The target was the replication region DNA-binding N-terminal protein from Methylobacteriaceae.

Target sequence: MTPRDMVVLAGRALTGGEDWAKPLARALGAYHPDGPRDSIDPRSVSRWRTGAMEVLPWAAAALPQILREHAERLDEEIARLEERADVMTEAAIEIERELDELPEPPGPRP

Starting minibinder sequence: DNEPFIEEIEKFYREQAPGIAEYNEVMKEFLASSSGRKKLRLALKLKVLVRRYMRAARKLMNALIRIAAARA

All structures and binding outcomes here were predicted by computation, and none was measured.

## Mutant 1

The binder received histidine in place of Arg37 and methionine in place of both Val48 and Arg55. It ranked worse than the starting design, which remained the template, the best design so far.

Arg37 had formed a salt bridge with the target's Asp100, Arg55 had paired with its Glu82, Glu83 and Asp86, and Val48 had rested against its Asp86, Thr89 and Glu90. The mutant could not be placed reliably. Losing positive charge opposite these acids was a plausible cause.

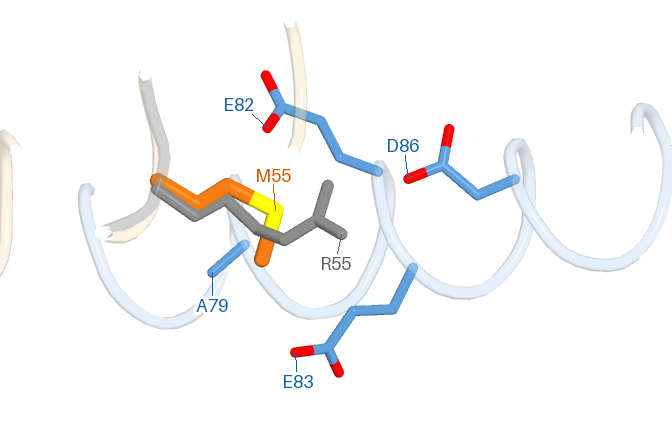
Methionine in place of Arg55, overlaid on the template's pose near target Ala79, Glu82, Glu83 and Asp86, with the old side chain gray, the new one orange and target residues blue. Here and below, any dashes link polar atoms that lie close in one sampled model; the description keeps to bonds found in a majority of the models.

## Mutant 2

With isoleucine in place of Leu40, the ranking was essentially unchanged, and the template stayed. Leucine had only grazed the target's Glu96 and isoleucine made no lasting contact, so little seemed to depend on that touch.

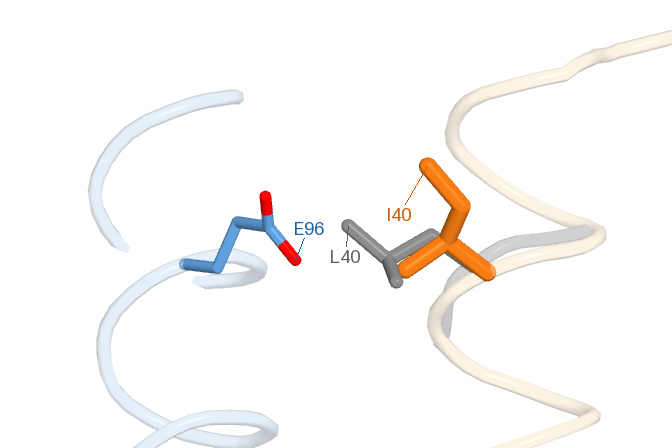
Isoleucine in place of Leu40, beside target Glu96.

## Mutant 3

Lysine in place of Val48 gave an expected weaker binder and was dropped.

No dependable pose emerged. Although the target's Asp86 and Glu90 offered negative charge nearby, valine had fitted against them and Thr89, perhaps in a space unsuited to a long side chain.

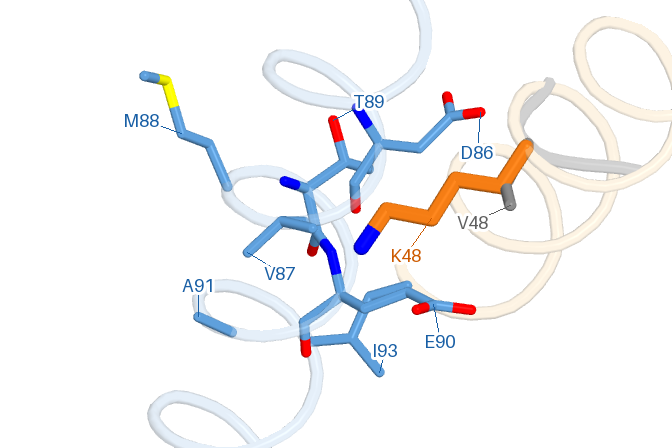
Lysine in place of Val48, overlaid on the template's pose near target Asp86, Thr89, Glu90 and Ile93.

## Mutant 4

This mutant carried glutamine in place of Tyr13, arginine in place of Lys59 and histidine in place of Asn62. It was inferior by the score and was set aside.

Of the original residues, only Asn62 had steadily engaged the target, lying against Glu72 and hydrogen-bonding to Asp75. The new pose was uncertain, and no single substitution could be blamed.

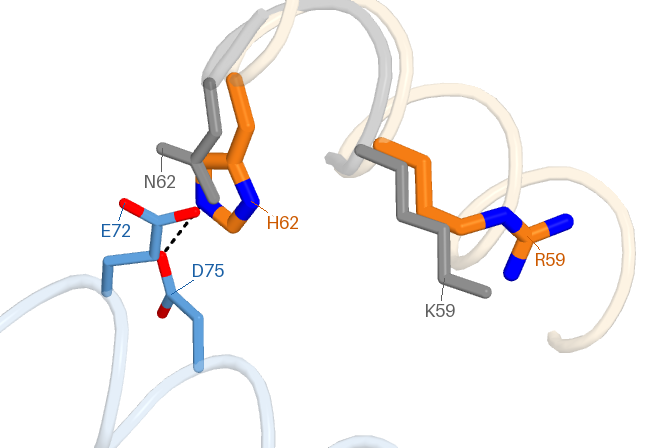
Histidine in place of Asn62 and arginine in place of Lys59, with target Glu72 and Asp75.

## Mutant 5

With arginine in place of Leu44, histidine in place of Val48 and asparagine in place of Arg66, the modelled interface deteriorated. The template stood.

Leu44 had packed against the target's Thr89 and Ile93, next to Val48, while Arg66 had paired with the target's Glu72. Putting polar groups into the hydrophobic patch and removing a charge may both have contributed, but no trustworthy pose showed how.

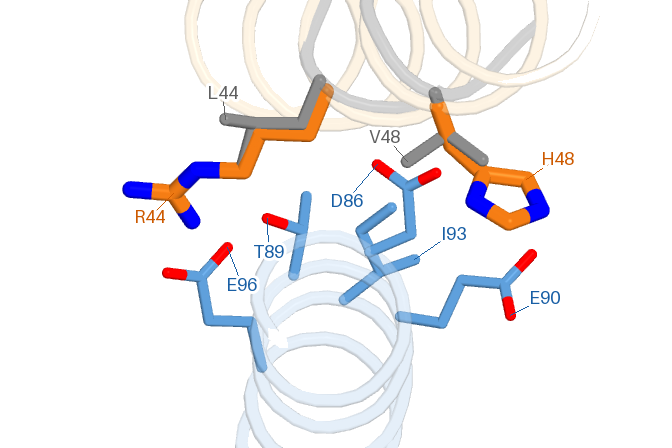
Arginine in place of Leu44 and histidine in place of Val48, overlaid on the template's pose near target Asp86, Thr89, Glu90 and Ile93.

## Mutant 6

Glycine in place of Pro4 ranked about level with the template and was not adopted. Neither residue, early in the binder's first helix, held any contact with the target.

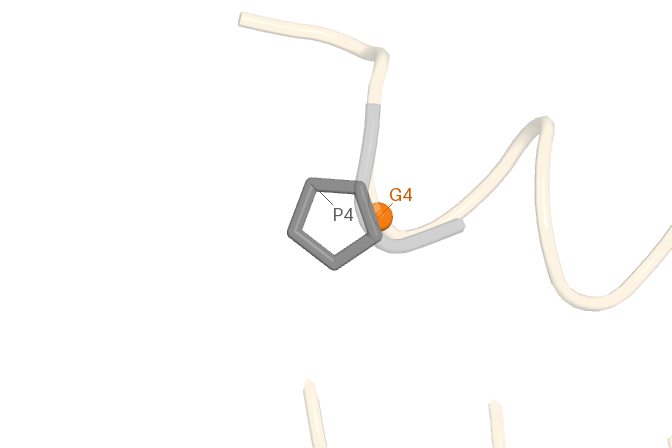
Glycine in place of Pro4, with no target residue close enough to draw.

## Mutant 7

Tryptophan in place of Asn62 ranked better, and this mutant became the template.

Like asparagine, tryptophan lay against the target's Glu72 and hydrogen-bonded to Asp75, but it also reached the target's Arg68 and Ala71. The indole ring combines a broad face with an NH donor, which probably let it cover more surface without sacrificing the polar contact.

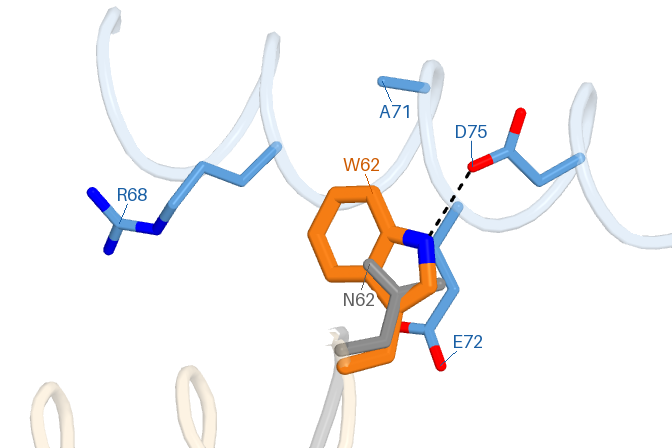
Tryptophan in place of Asn62, with target Arg68, Ala71, Glu72 and Asp75.

## Mutant 8

Next came methionine in place of Leu44, aspartate in place of Arg55 and histidine in place of Ile65. The result ranked far worse and was discarded.

Its position on the target was unresolved. Aspartate brought negative charge to where Arg55 had met the target's acidic cluster, making repulsion a likely factor. However, Leu44's packing and Ile65's faint contact with the target's Arg68 were also at stake.

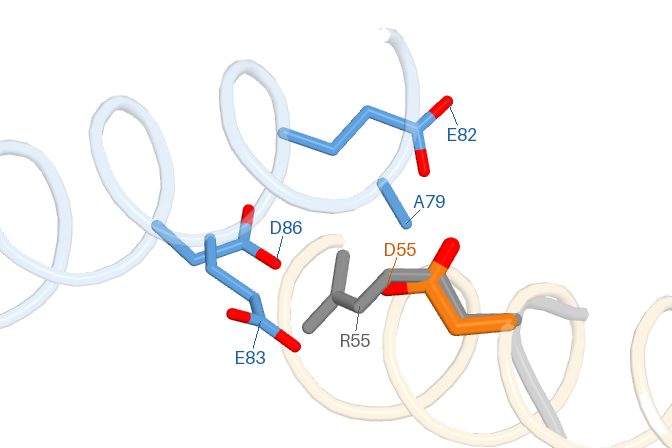
Aspartate in place of Arg55, overlaid on the template's pose near target Ala79, Glu82, Glu83 and Asp86.

## Mutant 9

Valine in place of Ile9, glutamine in place of Lys45 and arginine in place of Trp62 made a mutant that was far inferior by the score. The template was retained.

Ile9 had made no steady target contact, but Lys45 had formed a salt bridge with the target's Glu90. Both that charge and the tryptophan ring were now gone, and either loss might explain why no convincing pose appeared.

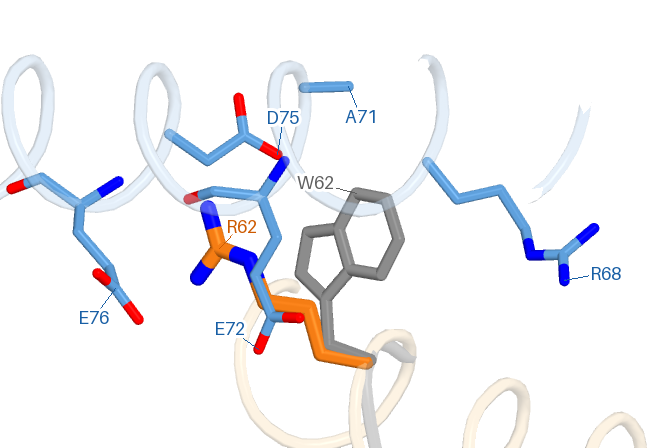
Arginine in place of Trp62, overlaid on the template's pose near target Arg68, Ala71, Glu72 and Asp75.

## Mutant 10

Lysine in place of Arg14 made no appreciable difference to the ranking, so the template stayed. The substitution preserved the charge at a first-helix position where neither side chain engaged the target.

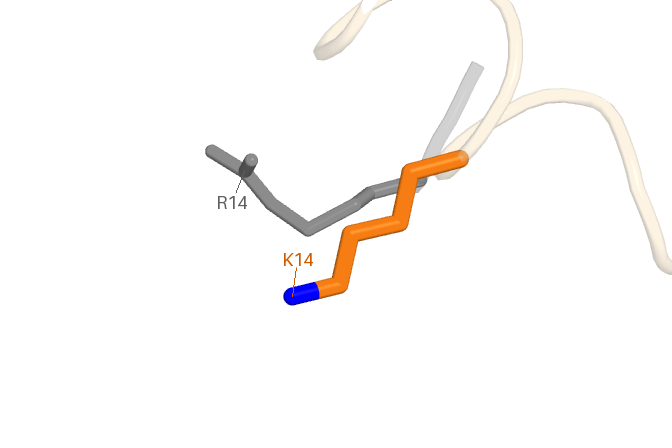
Lysine in place of Arg14, with no target residue within drawing range.

## Mutant 11

With isoleucine in place of Leu44, the modelled interface deteriorated sharply, and the substitution was dropped.

Leucine had fitted against the target's Thr89 and Ile93, whereas this mutant had no reliable pose. Isoleucine is the same size and similarly hydrophobic, but it branches closer to the backbone and is less favorable in helices. Shape therefore seemed to matter here.

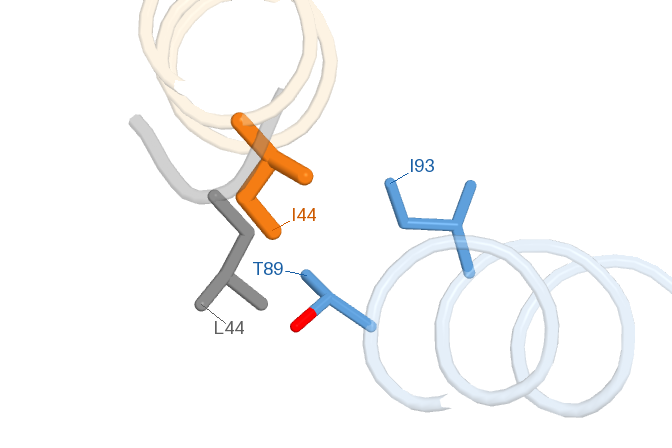
Isoleucine in place of Leu44, with target Thr89 and Ile93.

## Mutant 12

Glutamate in place of Ala69 ranked worse and was not kept.

Alanine had merely brushed the target's Arg68, while glutamate packed against it and formed a salt bridge. These contacts did not explain the decline. Possibly an extra negative charge was costly against a mostly acidic surface.

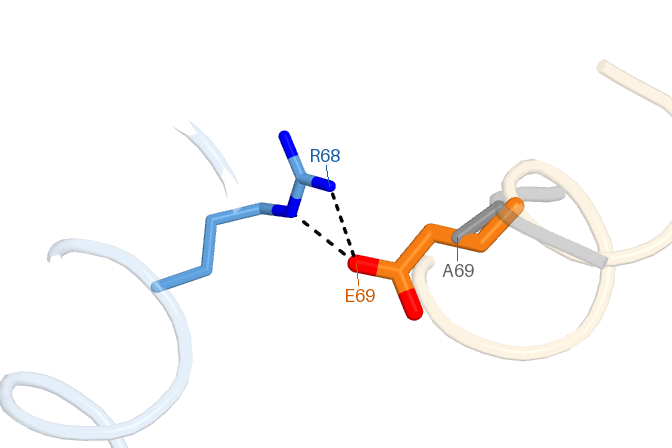
Glutamate in place of Ala69, beside target Arg68.

## Mutant 13

This mutant combined leucine in place of Arg41, asparagine in place of Leu44 and leucine in place of Trp62. It was expected to be a much weaker binder, and the template remained.

Arg41 had lain against the target's Glu96 and paired with its Asp100. That charge, the hydrophobic side chain at 44 and the ring at 62 disappeared together. With the pose in doubt, their effects could not be separated.

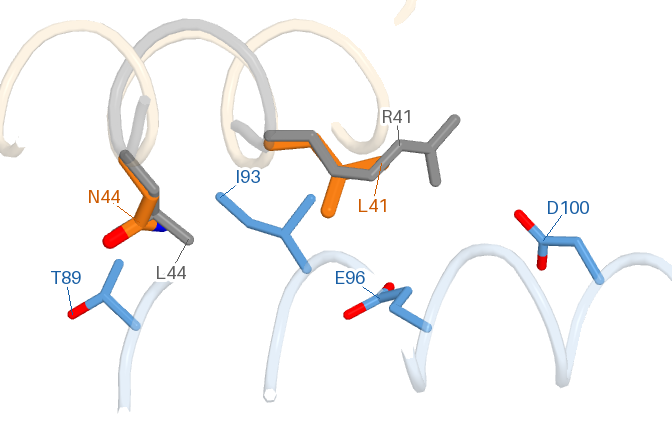
Leucine in place of Arg41 and asparagine in place of Leu44, with target Thr89, Ile93, Glu96 and Asp100.

## Mutant 14

The binder took lysine in place of Glu10, leucine in place of Lys47 and lysine in place of Arg66. The modelled interface improved greatly, making this the new template.

Positions 10 and 47 had no steady target contact before or after, and Lys66 kept the salt bridge to the target's Glu72. The contacts shifted elsewhere: the binder's Arg51 gained packing on the target's Ala85 and hydrogen bonds to the Ala85 backbone and Thr89, while the binder's Arg55 lost its salt bridge to Glu83. A subtle reseating of the helix may have helped, but no substitution could be credited alone.

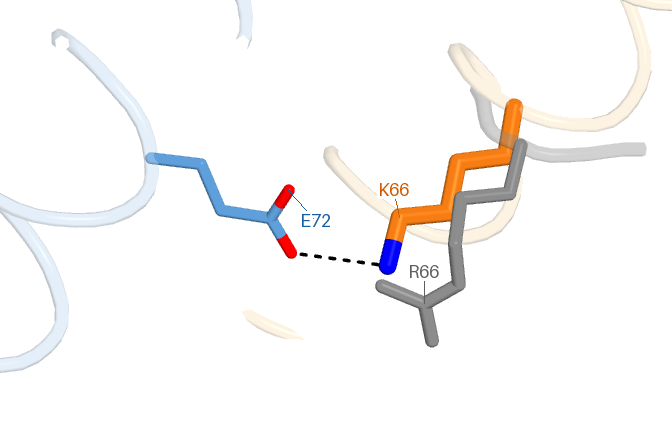
Lysine in place of Arg66, beside target Glu72.

## Mutant 15

Serine in place of Arg37, with lysine in place of both Arg51 and Arg55, ranked far worse. The template was unchanged.

No clear binding arrangement was predicted. Serine could not reproduce the salt bridge to the target's Asp100. The lysines preserved charge but lacked arginine's flat, branched hydrogen-bonding group, which may have mattered where Arg51 had linked the target's Ala85, Asp86 and Thr89.

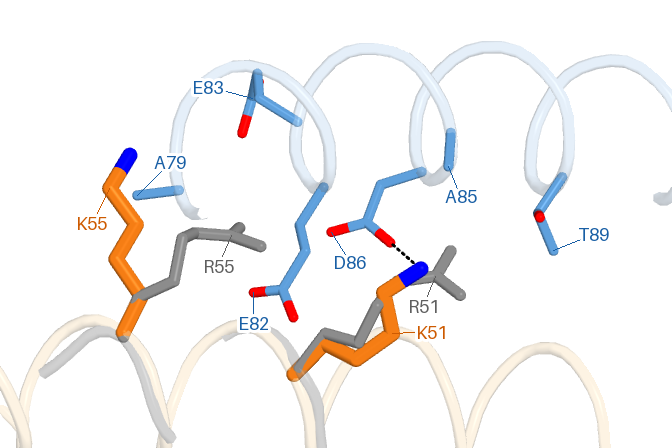
Lysine in place of Arg51 and Arg55, with target Glu82, Glu83, Ala85, Asp86 and Thr89.

## Mutant 16

With lysine in place of both Glu7 and Ala17, and tyrosine in place of Trp62, the design was far inferior by the score and was set aside.

Neither first-helix position engaged the target. Tyrosine still hydrogen-bonded to the target's Asp75 and packed against it and Glu72, but no longer covered Arg68 or Ala71. The binder also lost Arg51's hydrogen bond to the Ala85 backbone and Lys66's salt bridge. The smaller ring was a plausible cause, although the new lysines could have acted indirectly.

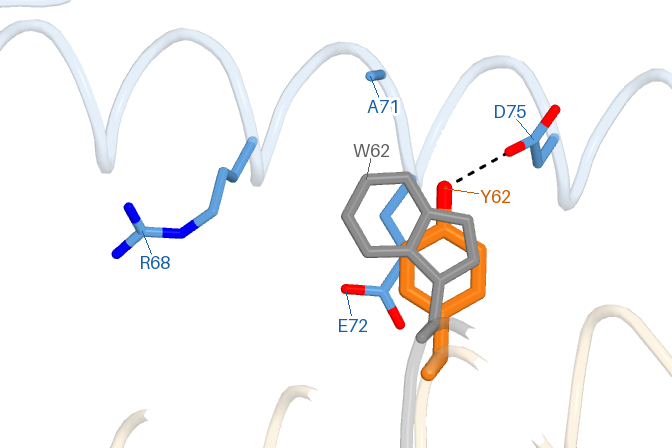
Tyrosine in place of Trp62, with target Arg68, Ala71, Glu72 and Asp75.

## Mutant 17

Phenylalanine in place of Arg37, arginine in place of Val48 and glutamate in place of Arg58 gave an expected much weaker binder. The template stayed.

The mutant could not be positioned with confidence. It removed the charge at 37 facing the target's Asp100, added bulk at 48, and put an acid where Arg58 had paired with the target's Glu82. Any of these could have hurt.

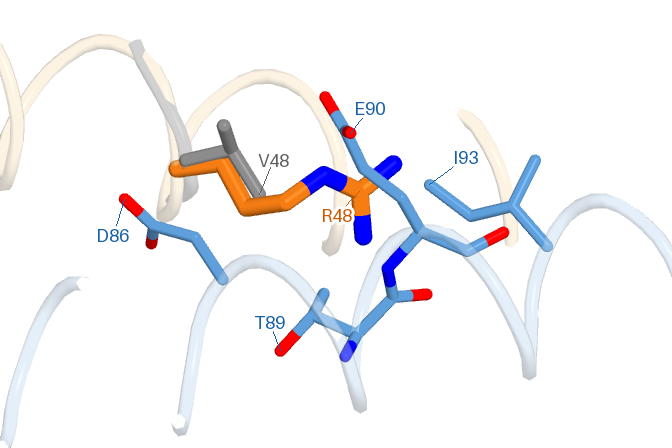
Arginine in place of Val48, overlaid on the template's pose near target Asp86, Thr89, Glu90 and Ile93.

## What the predictions favored

The best design was mutant 14, which carried Lys10, Leu47, Trp62 and Lys66. It ranked far better than the start, and its interface was predicted with confidence.

Final sequence: DNEPFIEEIKKFYREQAPGIAEYNEVMKEFLASSSGRKKLRLALKLLVLVRRYMRAARKLMWALIKIAAARA

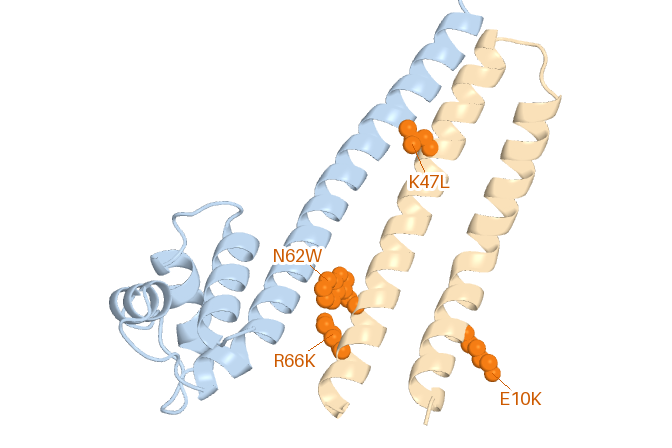
The final complex, with the target pale blue, the binder pale orange and side chains that differ from the start as orange spheres.

The predictions favored a positively charged second helix lying along the target's acidic helical face. Binder Arg37 and Arg41 paired with target Asp100, Lys45 with Glu90, Arg51 with Asp86, Arg55 with Glu82 and Asp86, Arg58 with Glu82, and Lys66 with Glu72. Mutants that removed these charges, or shortened Arg51 and Arg55 to lysine, ranked worse, though always with other substitutions present.

Shape appeared equally important. The models preferred leucine at binder position 44 against target Thr89 and Ile93, compact valine at 48 beside it, and tryptophan at 62 to cover target Arg68, Ala71 and Glu72 while hydrogen-bonding to Asp75. They argued against even isoleucine at 44, long or polar side chains at 48, smaller replacements for Trp62, and new acids on the binding face, even one that gained a salt bridge.